Minibinder variants against a BrnT family toxin

The site on this BrnT family toxin poses a mixed chemical problem. Lysines and arginines project from its helices, loops and strands, beside a patch of sheet bearing isoleucines and a tyrosine. A binder has to accommodate flexible positive charges and nonpolar surface within a small area.

Target sequence: MESPKGFEWDGDKNRRNIEKHGIDFEDAVDIFDGPLLLYRSDRNNEERWIAIGKSNNHVIAVIFTWRNDIIRIISARSARKNEKESYRHASIGRPAKGKD

Starting minibinder, 94 residues: DISIDEAFLAVEDALNKGESASTQRSRLEVLVKVAKKLKLSKKLRENFDSASNQLFYYLKLVASGVDADALAYPIGDAVDELMEDVDNIIAAQQ

Folding the sequences together gives this model.
């Protein structure tokens, strides 16, 4: 994954994300500095991505889109069981299940 | 009364706990009923209906015998779309 020039998000969405999921987007972006799994999750012909990474000893999923060289965060949540499994396998060199 | 956010979280919880497709569908039906009581823009309603119908479709496949693990990513994608739609609905109601 190419390095972004920065991150952006809607402040009200971040507040609701903290309330709902306990994850602050300011902390969530830390996953982009370490090992990641990435897959496409396009909607309405709009490019969207899901990044699975580790933050504060928790595997999380960050849903985002590219705005030029900037990552725009849409939401952040705890990783699901299949996503945690895929992340663990990739981290130890085993093939990930799921998205190609 | 249950809020749309609470109804969505009940759907997510049923999926995360691996409850039956029937239970998961029942929770989704509650979410749809809650959303019907709200005044939504055409775009929000279309997005919500699209995501919920997608999830109903995958749950129907699981109920018919398709391996749930084989559908884990498309199910998760539909749930993420619903999550986004619910957030947008809440924002529009405030």
């Amino acid at each position: 994954m190419e390095s972004p020039k920065g991150f952006e998000w809607d402040g009200d969405k971040n507040r609701r994300n903290i309330e709902k999921h306990g994850i602050d987007f300011e902390d969530a972006v830390d996953i982009f500095d370490g090992p990641l799994l990435l897959y496409r999750s396009d909607r309405n012909n709009e490019e969207r991505w899901i990044a699975i990474g580790k933050s504060n000893n928790h595997v999380i999923a960050v849903i985002f889109t590219w705005r030029n060289d900037i990552i725009r965060i849409i939401s952040a949540r705890s990783a699901r069981k299949n996503e945690k499994e895929s992340y663990r396998h990739a981290s130890i060199g085993r093939p990930a299940k799921g998205k190609d | 009364d249950i809020s749309i956010d609470e109804a969505f979280l009940a759907v997510e919880d049923a999926l995360n706990k691996g409850e039956s497709a029937s239970t998961q569908r029942s929770r989704l039906e509650v979410l749809v009923k809650v959303a019907k009581k709200l005044k939504l823009s055409k775009k929000l309603r279309e997005n919500f209906d699209s995501a919920s119908n997608q999830l109903f479709y995958y749950l129907k496949l699981v109920a018919s015998g398709v391996d749930a693990d084989a559908l884990a990513y498309p199910i998760g994608d539909a749930v993420d779309e619903l999550m986004e739609d619910v957030d947008n609905i809440i924002a529009a109601q405030q």

All structures and binding changes here are computational predictions, not observations.

In the starting design, helix 4 makes most of the contacts, with help from helices 1 and 3. Each mutant is built on and compared with the baseline, the best design up to that point.

Our model estimates that Y73D+E84D diminishes binding. On helix 4, Y73 rests against target Y39 and hydrogen bonds to target S86, whereas D73 only hydrogen bonds to target N82. Shortening E84 moves its salt bridge from target R48 to K13. Losing the aromatic contact may be costly, but the two effects cannot be separated.

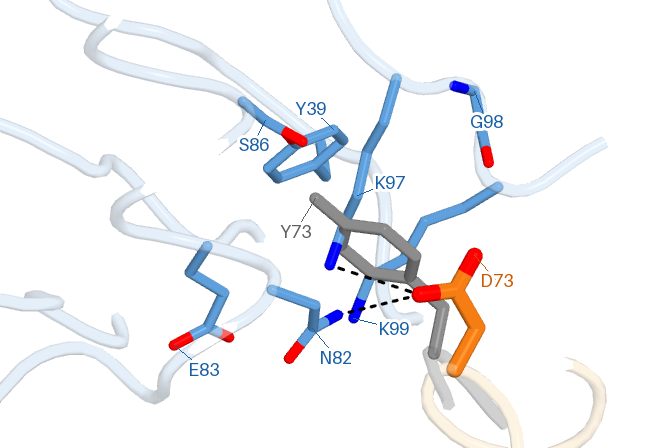
Y73D near target Y39, N82 and S86, with the old side chain gray, the new one orange and target residues blue. The close-ups each come from a single predicted structure, whose polar contacts are dashed; the description keeps to bonds found in a majority of the models.

With D77F, predicted binding comes out stronger than for the baseline. This helix 4 position trades a hydrogen bond to target S41 for packing against target Y39, S41 and I50, and binder Y73 gains a hydrogen bond to Y39. A ring probably suits this partly nonpolar patch better than a charge does. D77F joins the baseline.

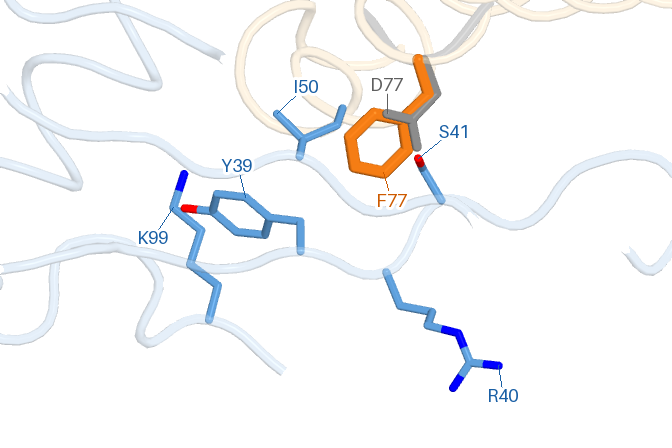
D77F beside target Y39, S41 and I50.

Our model suggests that E12R greatly hinders recognition of the target. On helix 1, E12 only grazes target H21, R77 and R80. The arginine hydrogen bonds to target H21 and the K20 backbone, while binder L15 loses contact with target R80. Placing a positive charge among basic residues plausibly outweighs the new bonds.

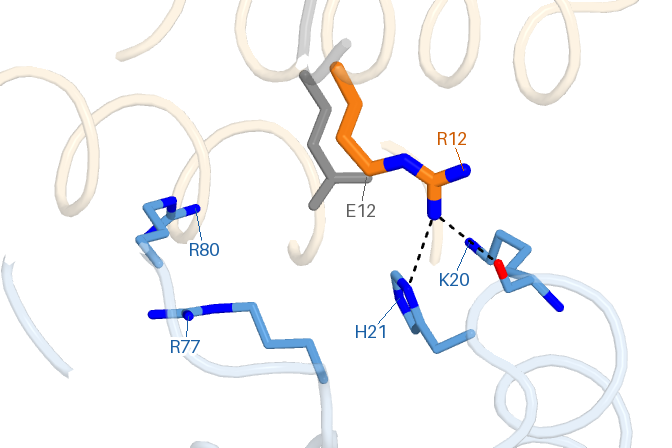
E12R near target K20, H21, R77 and R80.

Introducing D5N+E84K sharply lowers predicted affinity. The substitutions remove the acids that pair with target K20 and R48, and the mutant has no reliably modelled placement. Repulsion between binder K84 and target R48 is a reasonable guess, though either change could contribute.

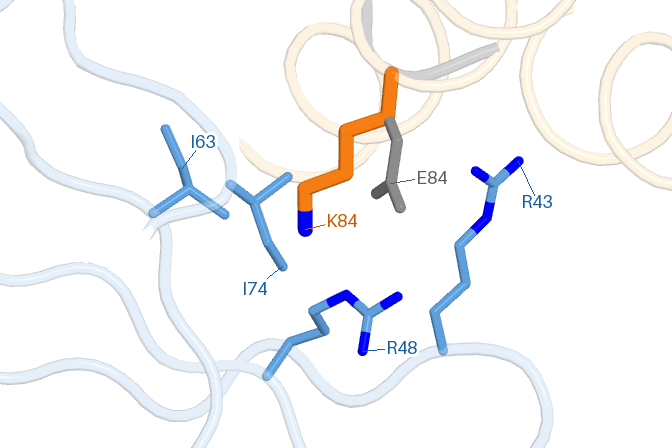
E84K, overlaid on the baseline pose, with target R43, R48, I63 and I74.

Our model estimates that G76D+V79D greatly diminishes binding. On helix 4, G76 makes a backbone hydrogen bond to target R80, which binder V79 lightly brushes. No dependable complex emerges for the mutant. Even beside an arginine, these acids may lack room, particularly the one replacing glycine.

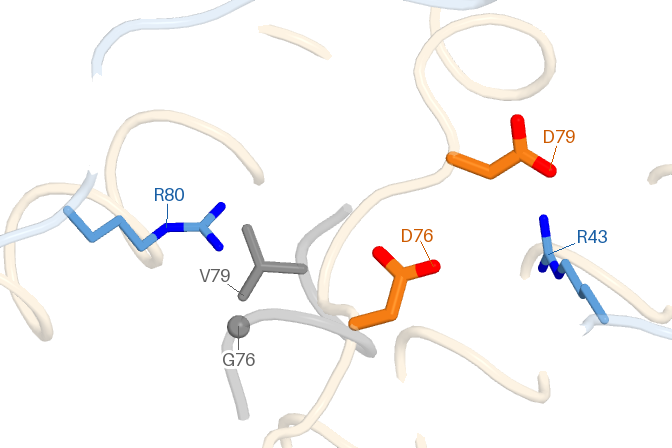
G76D+V79D, overlaid on the baseline pose, with target R43 and R80.

With D80K, computed binding comes out far weaker than for the baseline. Binder D80, in the middle of helix 4, forms salt bridges to target R77 and R80. The mutant's placement is uncertain, but lysine would presumably turn those attractions into repulsion.

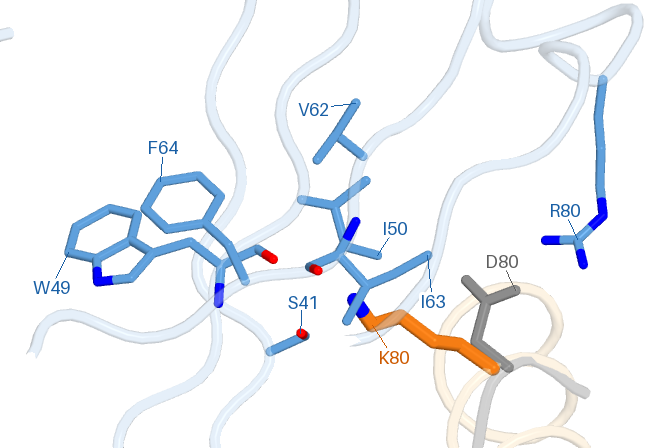
D80K, overlaid on the baseline pose, with target I50, I63 and R80.

Our model suggests that E84Q hinders recognition. Glutamine keeps the packing against target I74, but the salt bridge to target R48 becomes a hydrogen bond. Since the side chains are nearly the same shape, the missing charge is the likely cause.

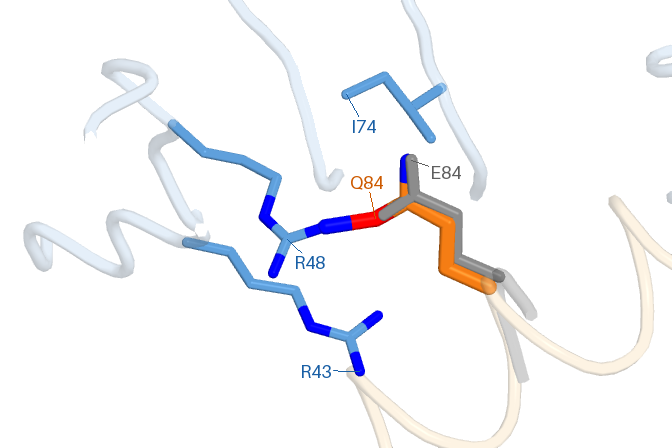
E84Q beside target R43, R48 and I74.

Introducing N47S leaves predicted affinity about the same. On helix 3, N47 hydrogen bonds to target N44 and has a backbone hydrogen bond with target R43, while serine scarcely reaches either. Binder E81 also loses its salt bridge to R43. The contacts do not explain why these losses are tolerated. The baseline keeps N47.

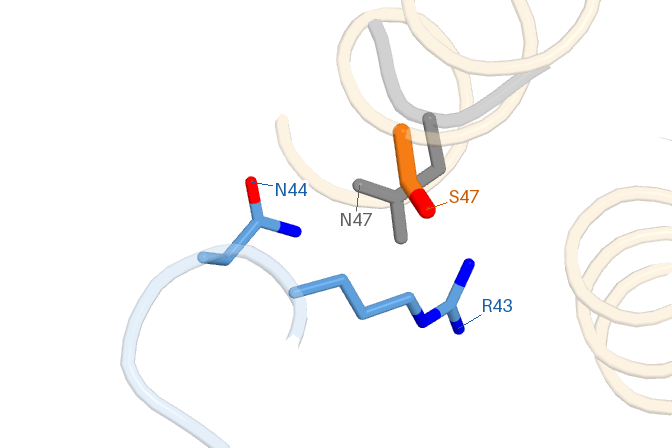
N47S beside target R43 and N44.

Our model estimates that D85W greatly diminishes binding. On helix 4, D85 pairs with target R43, whereas tryptophan finds no stable partner. Binder N47 also loses its bonds to target R43 and N44, so the acid may help hold that loop in position.

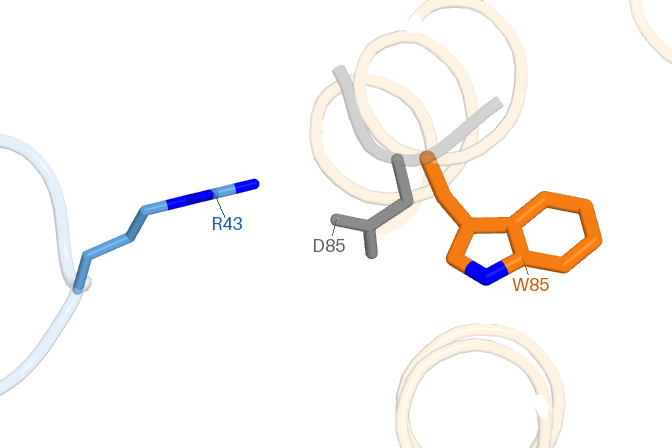
D85W beside target R43.

With D5Q+A51D, modelled binding comes out far weaker than for the baseline. Position 5 on helix 1 gives up its salt bridge and packing with target K20. On helix 3, D51 gains a salt bridge to target R43, which alanine hardly touches, but binder N47 loses its bond to that residue. The new pair apparently fails to compensate, or is itself disruptive.

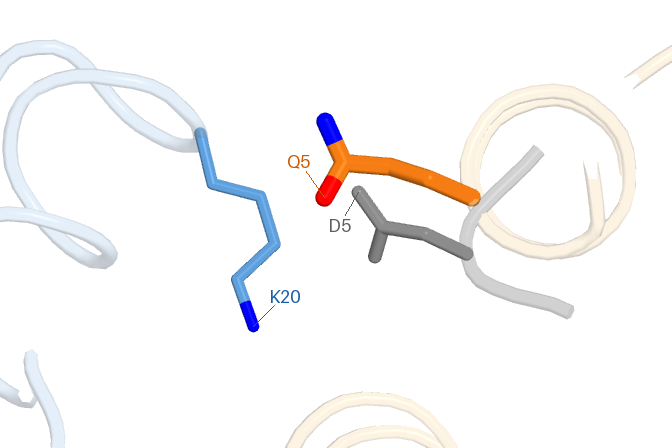
D5Q beside target K20.

Our model suggests that G76Q+D80E severely hinders recognition. Both original residues engage target R80, and the mutant cannot be placed with confidence. Charge is preserved while both positions grow, which hints at a tight fit without showing which substitution is responsible.

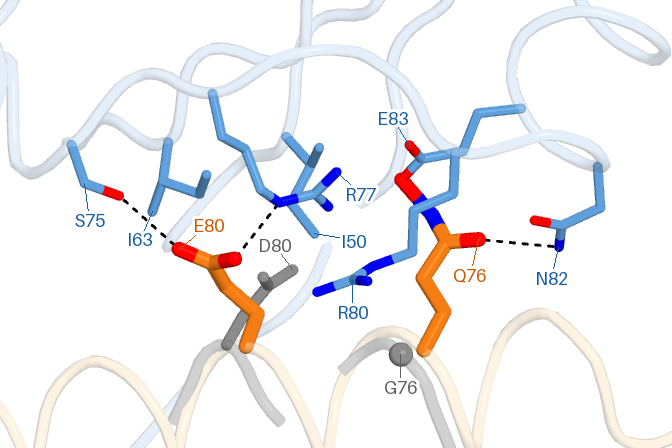
G76Q+D80E, overlaid on the baseline pose, with target I63, R77, R80 and E83.

Introducing D85L lowers predicted affinity. Leucine only skims target R43 where aspartate forms a salt bridge, and binder N47 again loses its bonds to the loop. The penalty is smaller than with tryptophan, consistent with a cost for losing the charge and a further cost for bulk.

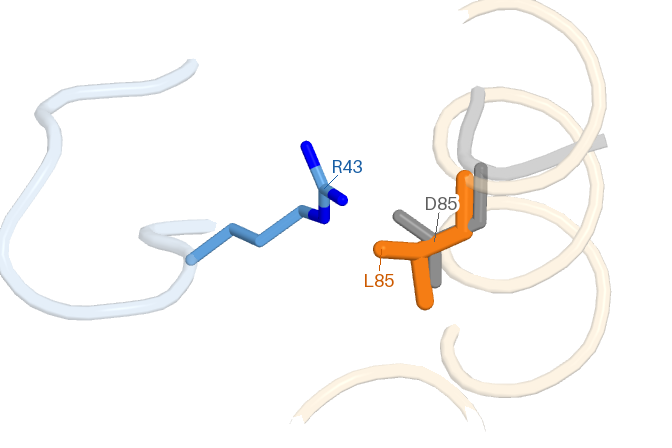
D85L beside target R43.

Our model estimates that D87N diminishes binding. Toward the end of helix 4, the salt bridge to target K20 becomes a hydrogen bond, with no other contact changing. As at binder position 84, an amide seems a poor substitute for an acid.

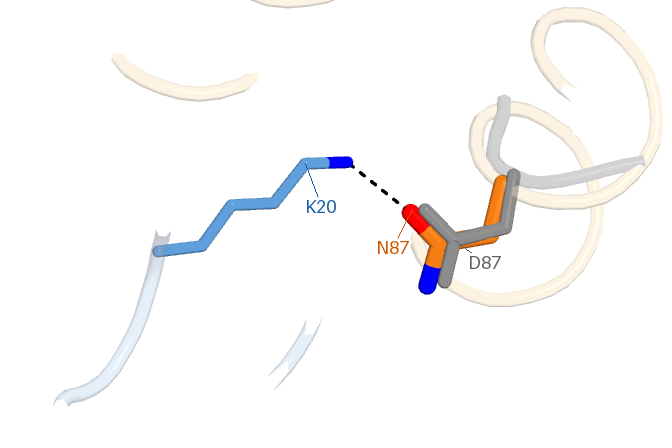
D87N beside target K20.

With E12T, predicted binding comes out weaker than for the baseline. Threonine loses the glutamate's marginal contacts with target H21, R77 and R80, and binder L15 again parts from R80. Neutralizing this position costs less than reversing its charge, which suggests that E12 contributes through longer-range attraction.

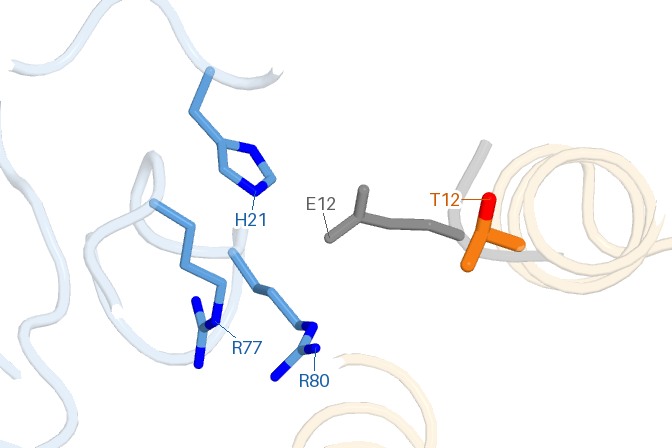
E12T near target H21, R77 and R80.

Our model suggests that L15V+E81F enhances recognition. On helix 4, F81 gives up the glutamate's salt bridge and backbone hydrogen bond to target R43, and lies against target S41, R43 and R48. On helix 1, V15 loses the leucine's contact with target R80, but neighboring binder N16 gains a hydrogen bond to it. Binder K43 also pairs with target E46. Aromatic rings pack well against arginines, which may explain the gain, although neither substitution is tested alone. Both enter the baseline.

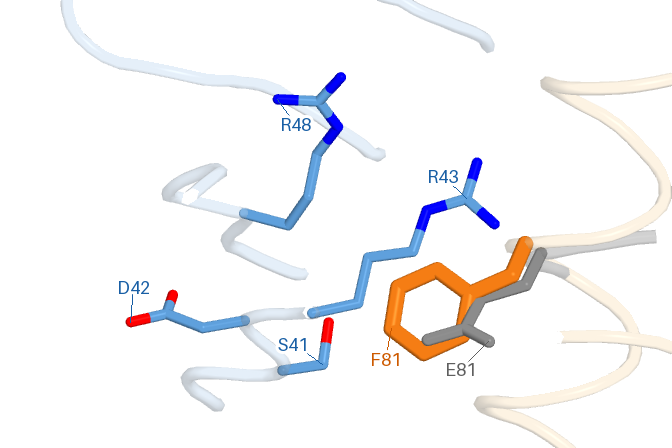
E81F among target S41, D42, R43 and R48.

Introducing M83D+E84D raises predicted affinity. On helix 4, the loosely contacting methionine becomes an aspartate that forms a salt bridge to target K20 and a hydrogen bond to target H21. Binder D84 retains target R48 and I74, adds a salt bridge to target K13, and no longer sits close to the like charge of target E46. Binder D87 also picks up K13. The richer charge network probably accounts for the gain. E84D also appears in the weaker Y73D+E84D mutant, so its own contribution is unresolved. M83D+E84D is carried forward.

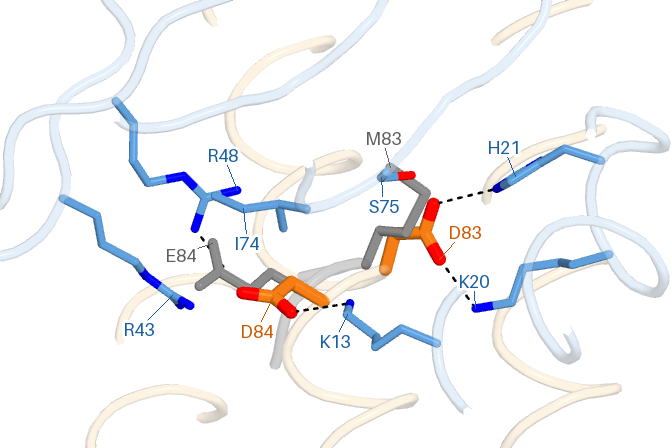
M83D+E84D with target K13, K20, H21, R48 and I74.

Our model estimates that Y73R+D87S diminishes binding. Binder R73 keeps contact with target Y39 but loses the tyrosine's contacts with target N82 and S86. Binder S87 forfeits salt bridges to target K13, R16 and K20. Either loss could explain the decline, and the baseline stays unchanged.

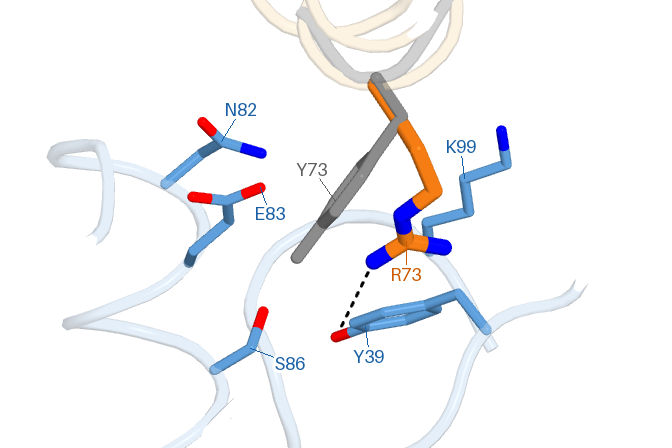
Y73R near target Y39, N82 and S86.

The best design overall is L15V+D77F+E81F+M83D+E84D. It is predicted to bind far better than the starting design, and its interface is modelled with confidence.

Final sequence: DISIDEAFLAVEDAVNKGESASTQRSRLEVLVKVAKKLKLSKKLRENFDSASNQLFYYLKLVASGVDADALAYPIGFAVDFLDDDVDNIIAAQQ

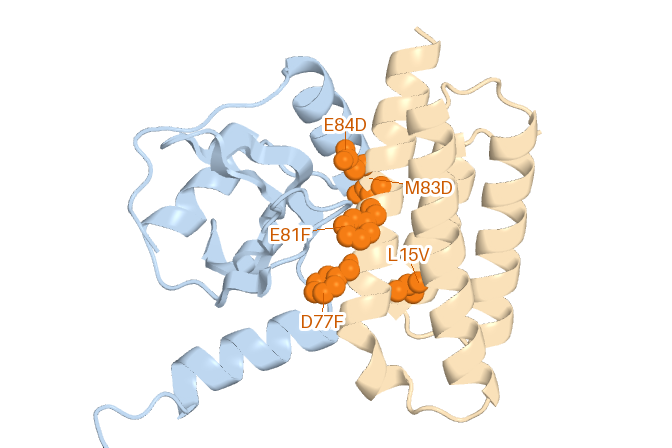
The final complex, with the target pale blue, the binder pale orange and the side chains that differ from the start as orange spheres.

Against this target, the predictions favor a helix 4 that combines well-placed acids with aromatic rings. Binder D80 pairs with target R77 and R80, D84 with target K13 and R48, D85 with target R43, and D87 with target K13, R16 and K20. Single substitutions support a negative charge at each of these positions, and at E12 on helix 1. Acids at binder positions 5 and 83, both facing target K20, also appear favorable, though that evidence comes from paired changes.

Near target Y39, S41 and I50, the predictions favor phenylalanine at binder position 77. With less direct support, they also favor Y73 on one side of it and F81, against the target's arginines, on the other. They argue against adding positive charge to this face, neutralizing the acids named above, or enlarging G76 together with its neighbors near target R80. Extra negative charge is not enough by itself: an acid appears to help where it has both room and a basic partner, while a ring appears better where there is surface to cover.